Antibody Fv designs against a Bacteroidota response regulator receiver domain

The surface covered by the binder consisted of an aspartate-rich loop near the target's N-terminus, the helix that follows it, and a neighbouring stretch from near the C-terminus. The target was a response regulator receiver domain-containing protein from Bacteroidota, of which the sequence here may be a single domain. Every structure and every effect on binding was computed, and none was measured.

Target sequence: MKRKLNSILLVDDDPDDNFYHQIVINKMNMVNQIDIAANGIEALAYLKKEECVAPDIIFLDLNMPKMNGWEFLEEYKHLGISVKAKVLIVILTTSANPDDIKRAKEIEDVTGFETKPLTKELLREILEQHFQDYL

Starting Fv: VH: EVQLVESGGGLVQPGGSLRLSCAASGFTDDDFLFHWVRQAPGKGLEWVASIYDDIGKIYYADSVKGRFTISADTSKNTAYLQMNSLRAEDTAVYYCARPDFDLRTSAFAYWGQGTLVTVSS VL: DIQMTQSPSSLSASVGDRVTITCRASQSIRNKLAWYQQKPGKAPKLLIYSASTLQSGVPSRFSGSRSGTDFTLTISSLQPEDFATYYCQQIFDPYLLTFGQGTKVEIK

Each round compared one mutation with the parent sequence, meaning the best design up to that point. Binder residues are labelled heavy or light, and all others belong to the target. Numbering runs sequentially along each chain and follows no antibody scheme.

Round 1. Light R30Y replaced an arginine in CDR-L1. The starting Fv had no reliably modelled position on the target, so no contacts could be assigned to light Arg30. With R30Y, the binder was predicted to bind less tightly. Its placement remained uncertain, leaving no structural explanation, and the arginine was kept.

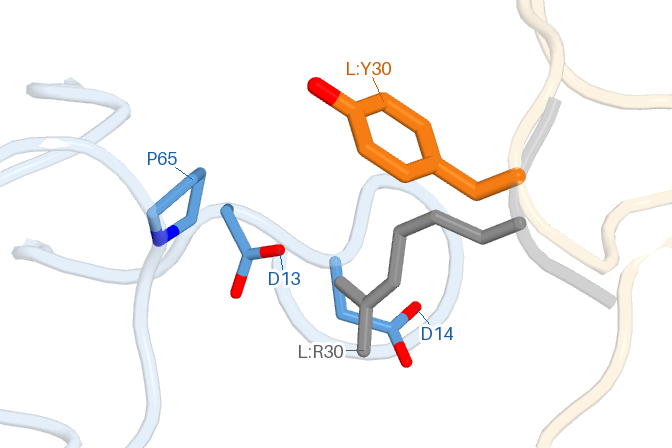
Light R30Y is shown with the old side chain in gray, the new one in orange, and target Asp13, Asp14 and Pro65 in blue. Dashes in these pictures mark polar contacts in a single prediction; the text follows the consensus of the predictions, so the two can differ.

Round 2. Heavy R104S shortened a CDR-H3 arginine whose partners were likewise unknown. The computed verdict was reduced binding. The serine variant also lacked a dependable pose, so the idea that this position needed a larger side chain was only a guess. The parent sequence stood.

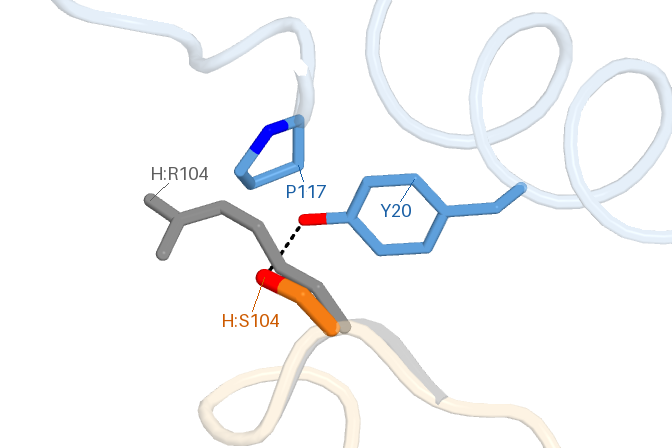
Heavy R104S is shown near target Tyr20 and Pro117, with the old binder laid onto the new pose.

Round 3. Light K32N exchanged a CDR-L1 lysine, also without assignable contacts, for a shorter, neutral amide. Once it was made, the predicted interaction was undermined. Lysine may have suited the acidic target surface better, but the complex was still too uncertain to show this. The mutation was dropped.

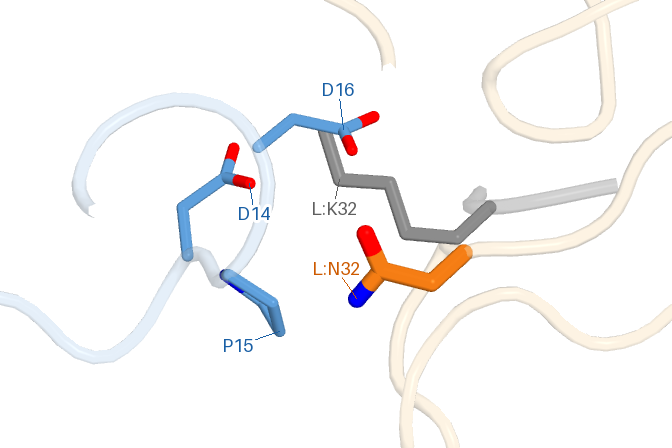
Light K32N is shown beside target Asp14, Pro15 and Asp16.

Round 4. Light L97Y put an aromatic ring in place of a CDR-L3 leucine whose contacts could not be defined. The predicted call was greatly enhanced binding. The Fv now took up a definite position, yet light Tyr97 made no consistent contact with the target. Its effect was presumably indirect, perhaps through support of the neighbouring binding loops. This variant became the parent sequence.

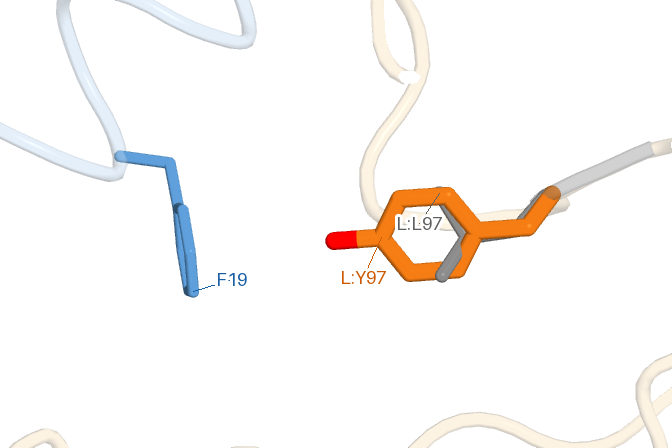
Light L97Y is shown with target Phe19, with the old binder laid onto the new pose.

Round 5. Heavy K57F changed a CDR-H2 lysine that had no stable partner on the target. All told, the variant was predicted to bind far more strongly. Heavy Phe57 packed against target Phe19, while heavy Tyr52 and heavy Ile55 left that residue for others along the helix. The tyrosine now lay against Ile23 and hydrogen-bonded to Asn26, and the isoleucine also rested on Asn26. An aromatic ring probably covered Phe19 better than a flexible, charged chain could, freeing its neighbours to extend the interface. K57F was carried forward.

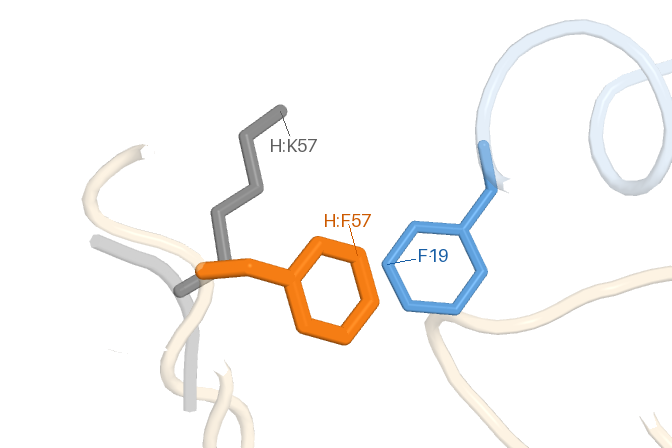
Heavy K57F is shown next to target Phe19.

Round 6. Heavy S106D altered a CDR-H3 serine that hydrogen-bonded to target Asp16. The expected effect on affinity was severely detrimental. The Fv no longer had a credible pose. The likely cause was that a hydroxyl able to donate a hydrogen bond to Asp16 had become a carboxylate that repelled it. The serine stayed.

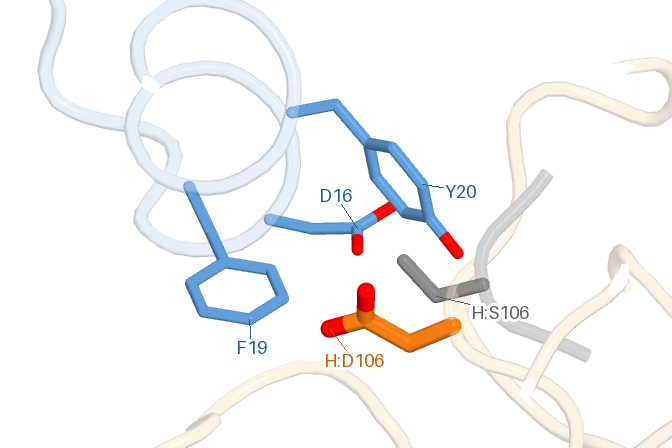
Heavy S106D is shown with target Asp16, Phe19 and Tyr20.

Round 7. Light P94L replaced a CDR-L3 proline that sat against target Pro15 and Phe19. With P94L, the modelled binder appeared to hold the target much less tightly. Leucine touched the same two residues, but the Fv shifted, breaking the salt bridge from light Lys32 to Asp17 and the hydrogen bond from heavy Tyr52 to Asn26.

There were apparent gains: heavy Thr105 and heavy Ser106 made backbone hydrogen bonds to Tyr20 and Asp16, respectively, and light Arg30 packed on Asp13 and moved away from the like charge of Lys116. These evidently did not compensate. The compact, rigid proline probably set the loop shape on which the other contacts depended, and it was retained.

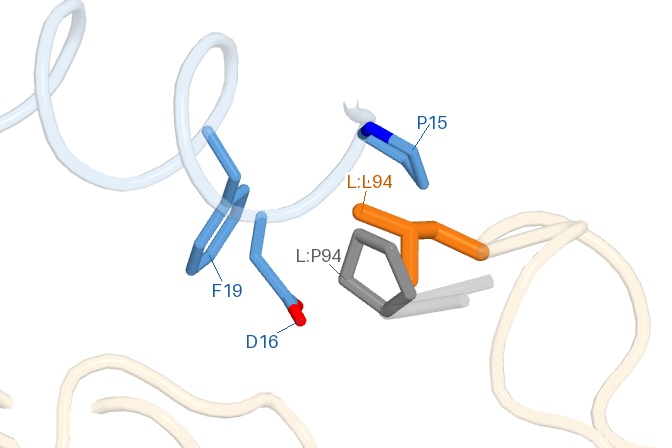
Light P94L is shown with target Pro15, Asp16 and Phe19.

Round 8. Heavy F57M substituted a flexible hydrophobic chain for the ring that packed on target Phe19. The verdict from modelling was reduced binding. Methionine found no lasting contact, and heavy Tyr52 lost its hydrogen bond to Asn26. Since neither lysine nor methionine engaged Phe19, the position seemed to need the shape of a ring as well as hydrophobicity. Heavy Phe57 remained.

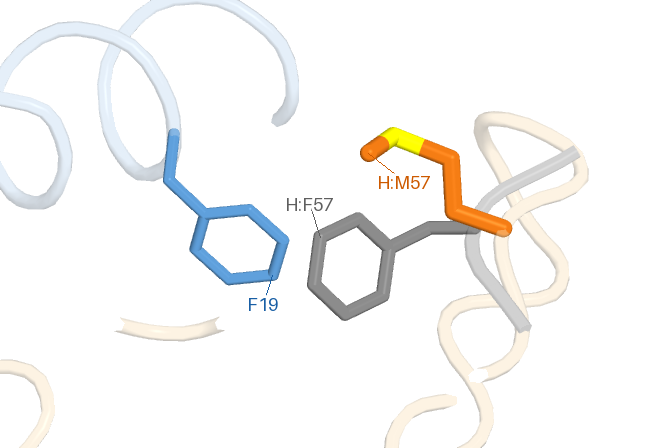
Heavy F57M is shown next to target Phe19.

Round 9. Heavy L33T changed a CDR-H1 leucine that also packed against target Phe19. Once it was made, the computed interaction was badly undermined. The shorter, more polar threonine made no steady contact. Heavy Tyr52 returned to Phe19 and gave up its bond to Asn26, while heavy Ile55 gained packing on Ile23 and heavy Asp54 formed a salt bridge with Lys27. CDR-H2 had apparently rearranged to fill a gap beside Phe19 without making up for the leucine. The mutation was discarded.

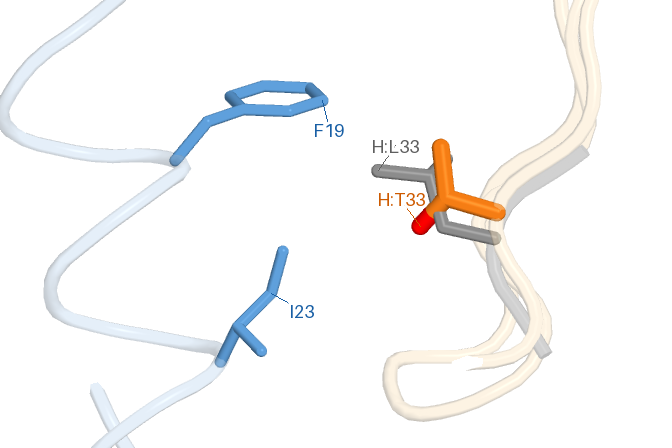
Heavy L33T is shown with target Phe19 and Ile23.

Round 10. Light K32R lengthened a lysine that formed salt bridges with target Asp14, Asp16 and Asp17 and packed on Asp16. All told, the variant was predicted to bind far more weakly. Arginine kept all of those contacts, and the only loss was the packing of light Phe92 on Asp14, so the contacts did not readily explain so large a drop. The broad guanidinium group may have fitted the aspartate cluster less well than lysine's compact tip. Lysine was kept, having now outperformed both asparagine and arginine.

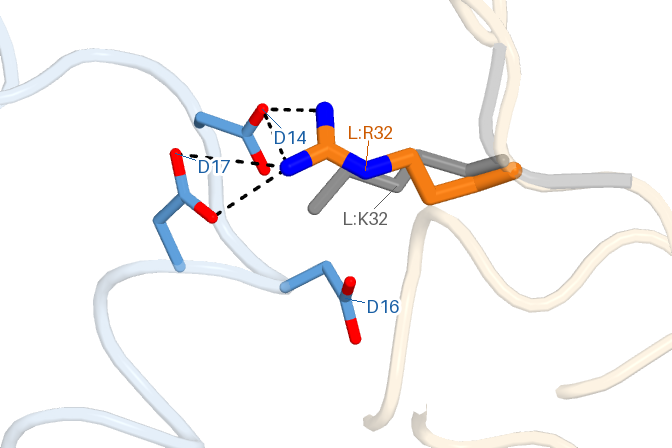
Light K32R is shown among target Asp14, Asp16 and Asp17.

Round 11. Heavy P99G replaced a proline at the base of CDR-H3 that had no regular contact with the target. The predicted call was reduced binding. Glycine made no such contact either, and the one change, a new salt bridge from heavy Asp29 to Lys27, did not account for the result. Greater loop flexibility was a plausible cause. The parent sequence was unchanged.

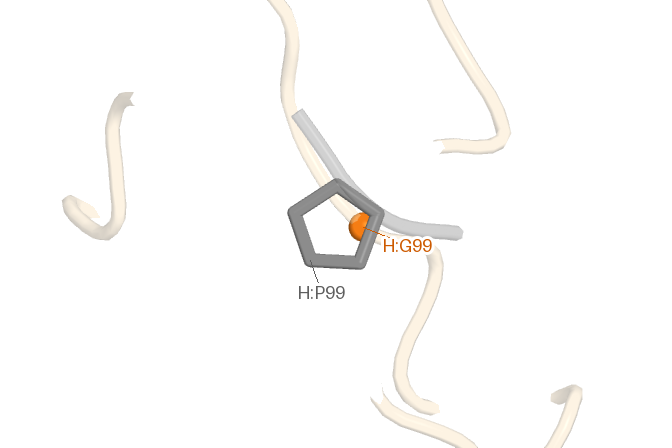
Heavy P99G is shown with no target residue close enough to be drawn.

Round 12. Heavy R104Y changed an arginine that, in the pose now established, lay against target Tyr20, Pro117 and Thr119. The expected effect on affinity was beneficial. Tyrosine kept all three contacts, reached Val24 and added a backbone hydrogen bond to Tyr20, as did heavy Phe101. A large ring probably suited this mostly nonpolar patch better than a charged chain, a reading also consistent with the earlier decline with serine. R104Y entered the parent sequence.

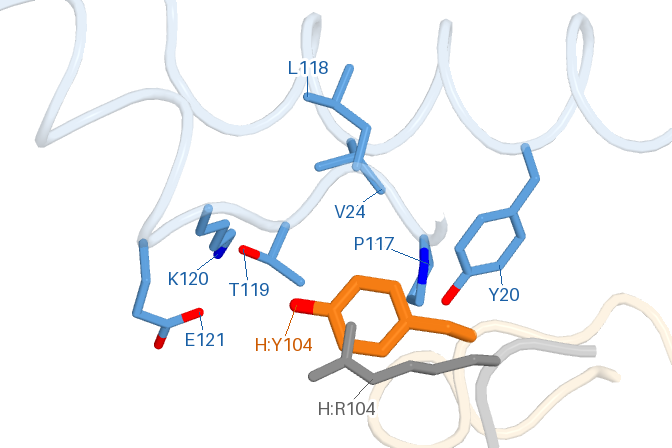
Heavy R104Y is shown with target residues including Tyr20, Val24, Pro117 and Thr119.

Round 13. Light F92Y added a hydroxyl to a CDR-L3 phenylalanine that packed on target Asp14 and Pro15 and shared a main-chain hydrogen bond with Asp16. With F92Y, the binder was predicted to bind about as tightly as before. Tyrosine reproduced each contact, suggesting that the ring and backbone did the work. The mutation was not adopted.

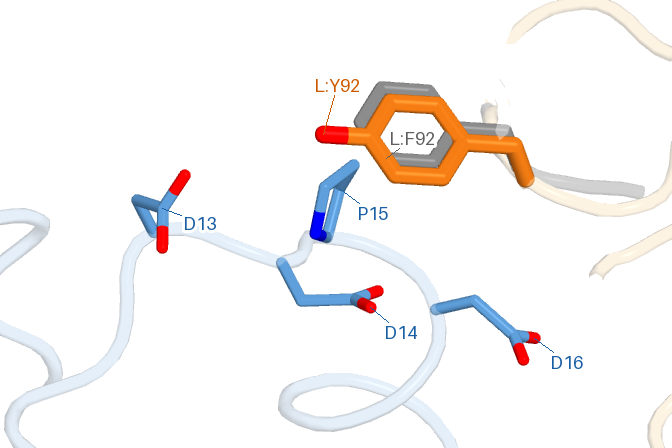
Light F92Y is shown along target Asp13, Asp14, Pro15 and Asp16.

Round 14. Heavy F101L replaced a CDR-H3 ring that rested on target Tyr20 and Ile23, at a position with a backbone hydrogen bond to Tyr20. The computed verdict was essentially unchanged binding. Leucine maintained both the packing and the bond, so an aliphatic side chain seemed sufficient here. The parent sequence kept its phenylalanine.

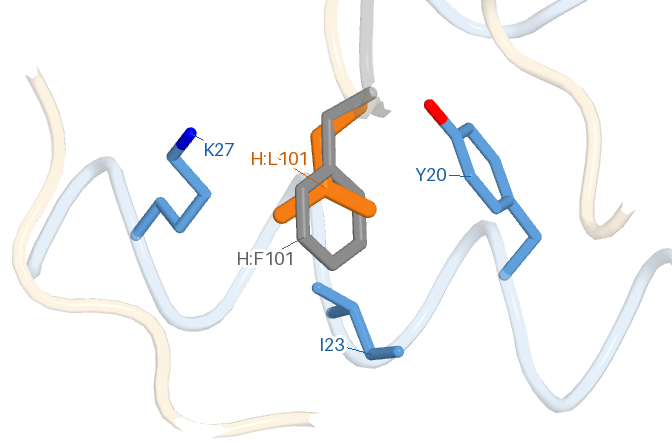
Heavy F101L is shown with target Tyr20, Ile23 and Lys27.

Round 15. Light I91V trimmed a CDR-L3 isoleucine that only grazed target Asp16. Once it was made, the predicted interaction was preserved at roughly the parent's level. Valine brushed Asp16 just as lightly. Heavy Asp31 lost its salt bridge with Lys27 and heavy Tyr104 its contact with Val24, suggesting that neither was decisive. The isoleucine stayed.

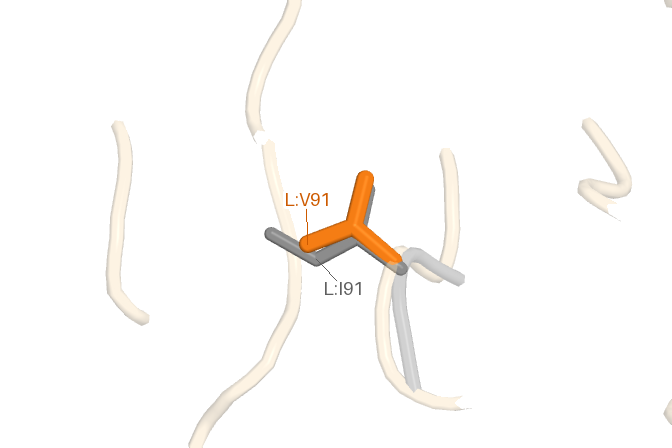
Light I91V is shown with no target residue near enough to be drawn.

The best design overall was the one from round 12, carrying light L97Y, heavy K57F and heavy R104Y. It was predicted to bind far better than the starting Fv, through a confidently modelled interface.

Final Fv: VH: EVQLVESGGGLVQPGGSLRLSCAASGFTDDDFLFHWVRQAPGKGLEWVASIYDDIGFIYYADSVKGRFTISADTSKNTAYLQMNSLRAEDTAVYYCARPDFDLYTSAFAYWGQGTLVTVSS VL: DIQMTQSPSSLSASVGDRVTITCRASQSIRNKLAWYQQKPGKAPKLLIYSASTLQSGVPSRFSGSRSGTDFTLTISSLQPEDFATYYCQQIFDPYLYTFGQGTKVEIK

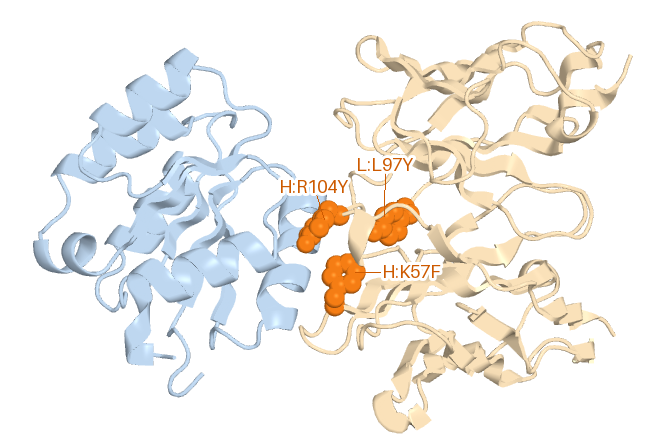
The final complex is shown with the target in pale blue, the binder in pale orange, and the side chains that differ from the start as orange spheres.

The predictions favored a binder that covered the target's helix with nonpolar side chains. Phe19 was best enclosed by an aromatic ring at heavy 57, leucine at heavy 33 and proline at light 94. The patch around Tyr20, Pro117 and Thr119 preferred tyrosine at heavy 104, while heavy 101 could meet Tyr20 and Ile23 with either phenylalanine or leucine. Further along, heavy Tyr52, Asp54 and Ile55 engaged Asn26. The tyrosine's hydrogen bond there vanished in all three weaker variants that altered a partner of Phe19.

At the acidic loop, the models favored lysine specifically at light 32, a small hydrogen-bond donor at heavy 106, and either phenylalanine or tyrosine at light 92. Light Arg30, which paired with Asp13 and Asp14 in the final model, was also worth keeping. So were light Tyr97 and heavy Pro99, although neither steadily touched the target.

The predictions argued against placing negative charge beside Asp16, replacing light Lys32 even with arginine, thinning the packing around Phe19, and removing light Pro94 or heavy Pro99. New salt bridges to Lys27 did not offset the predicted losses in either variant that gained one.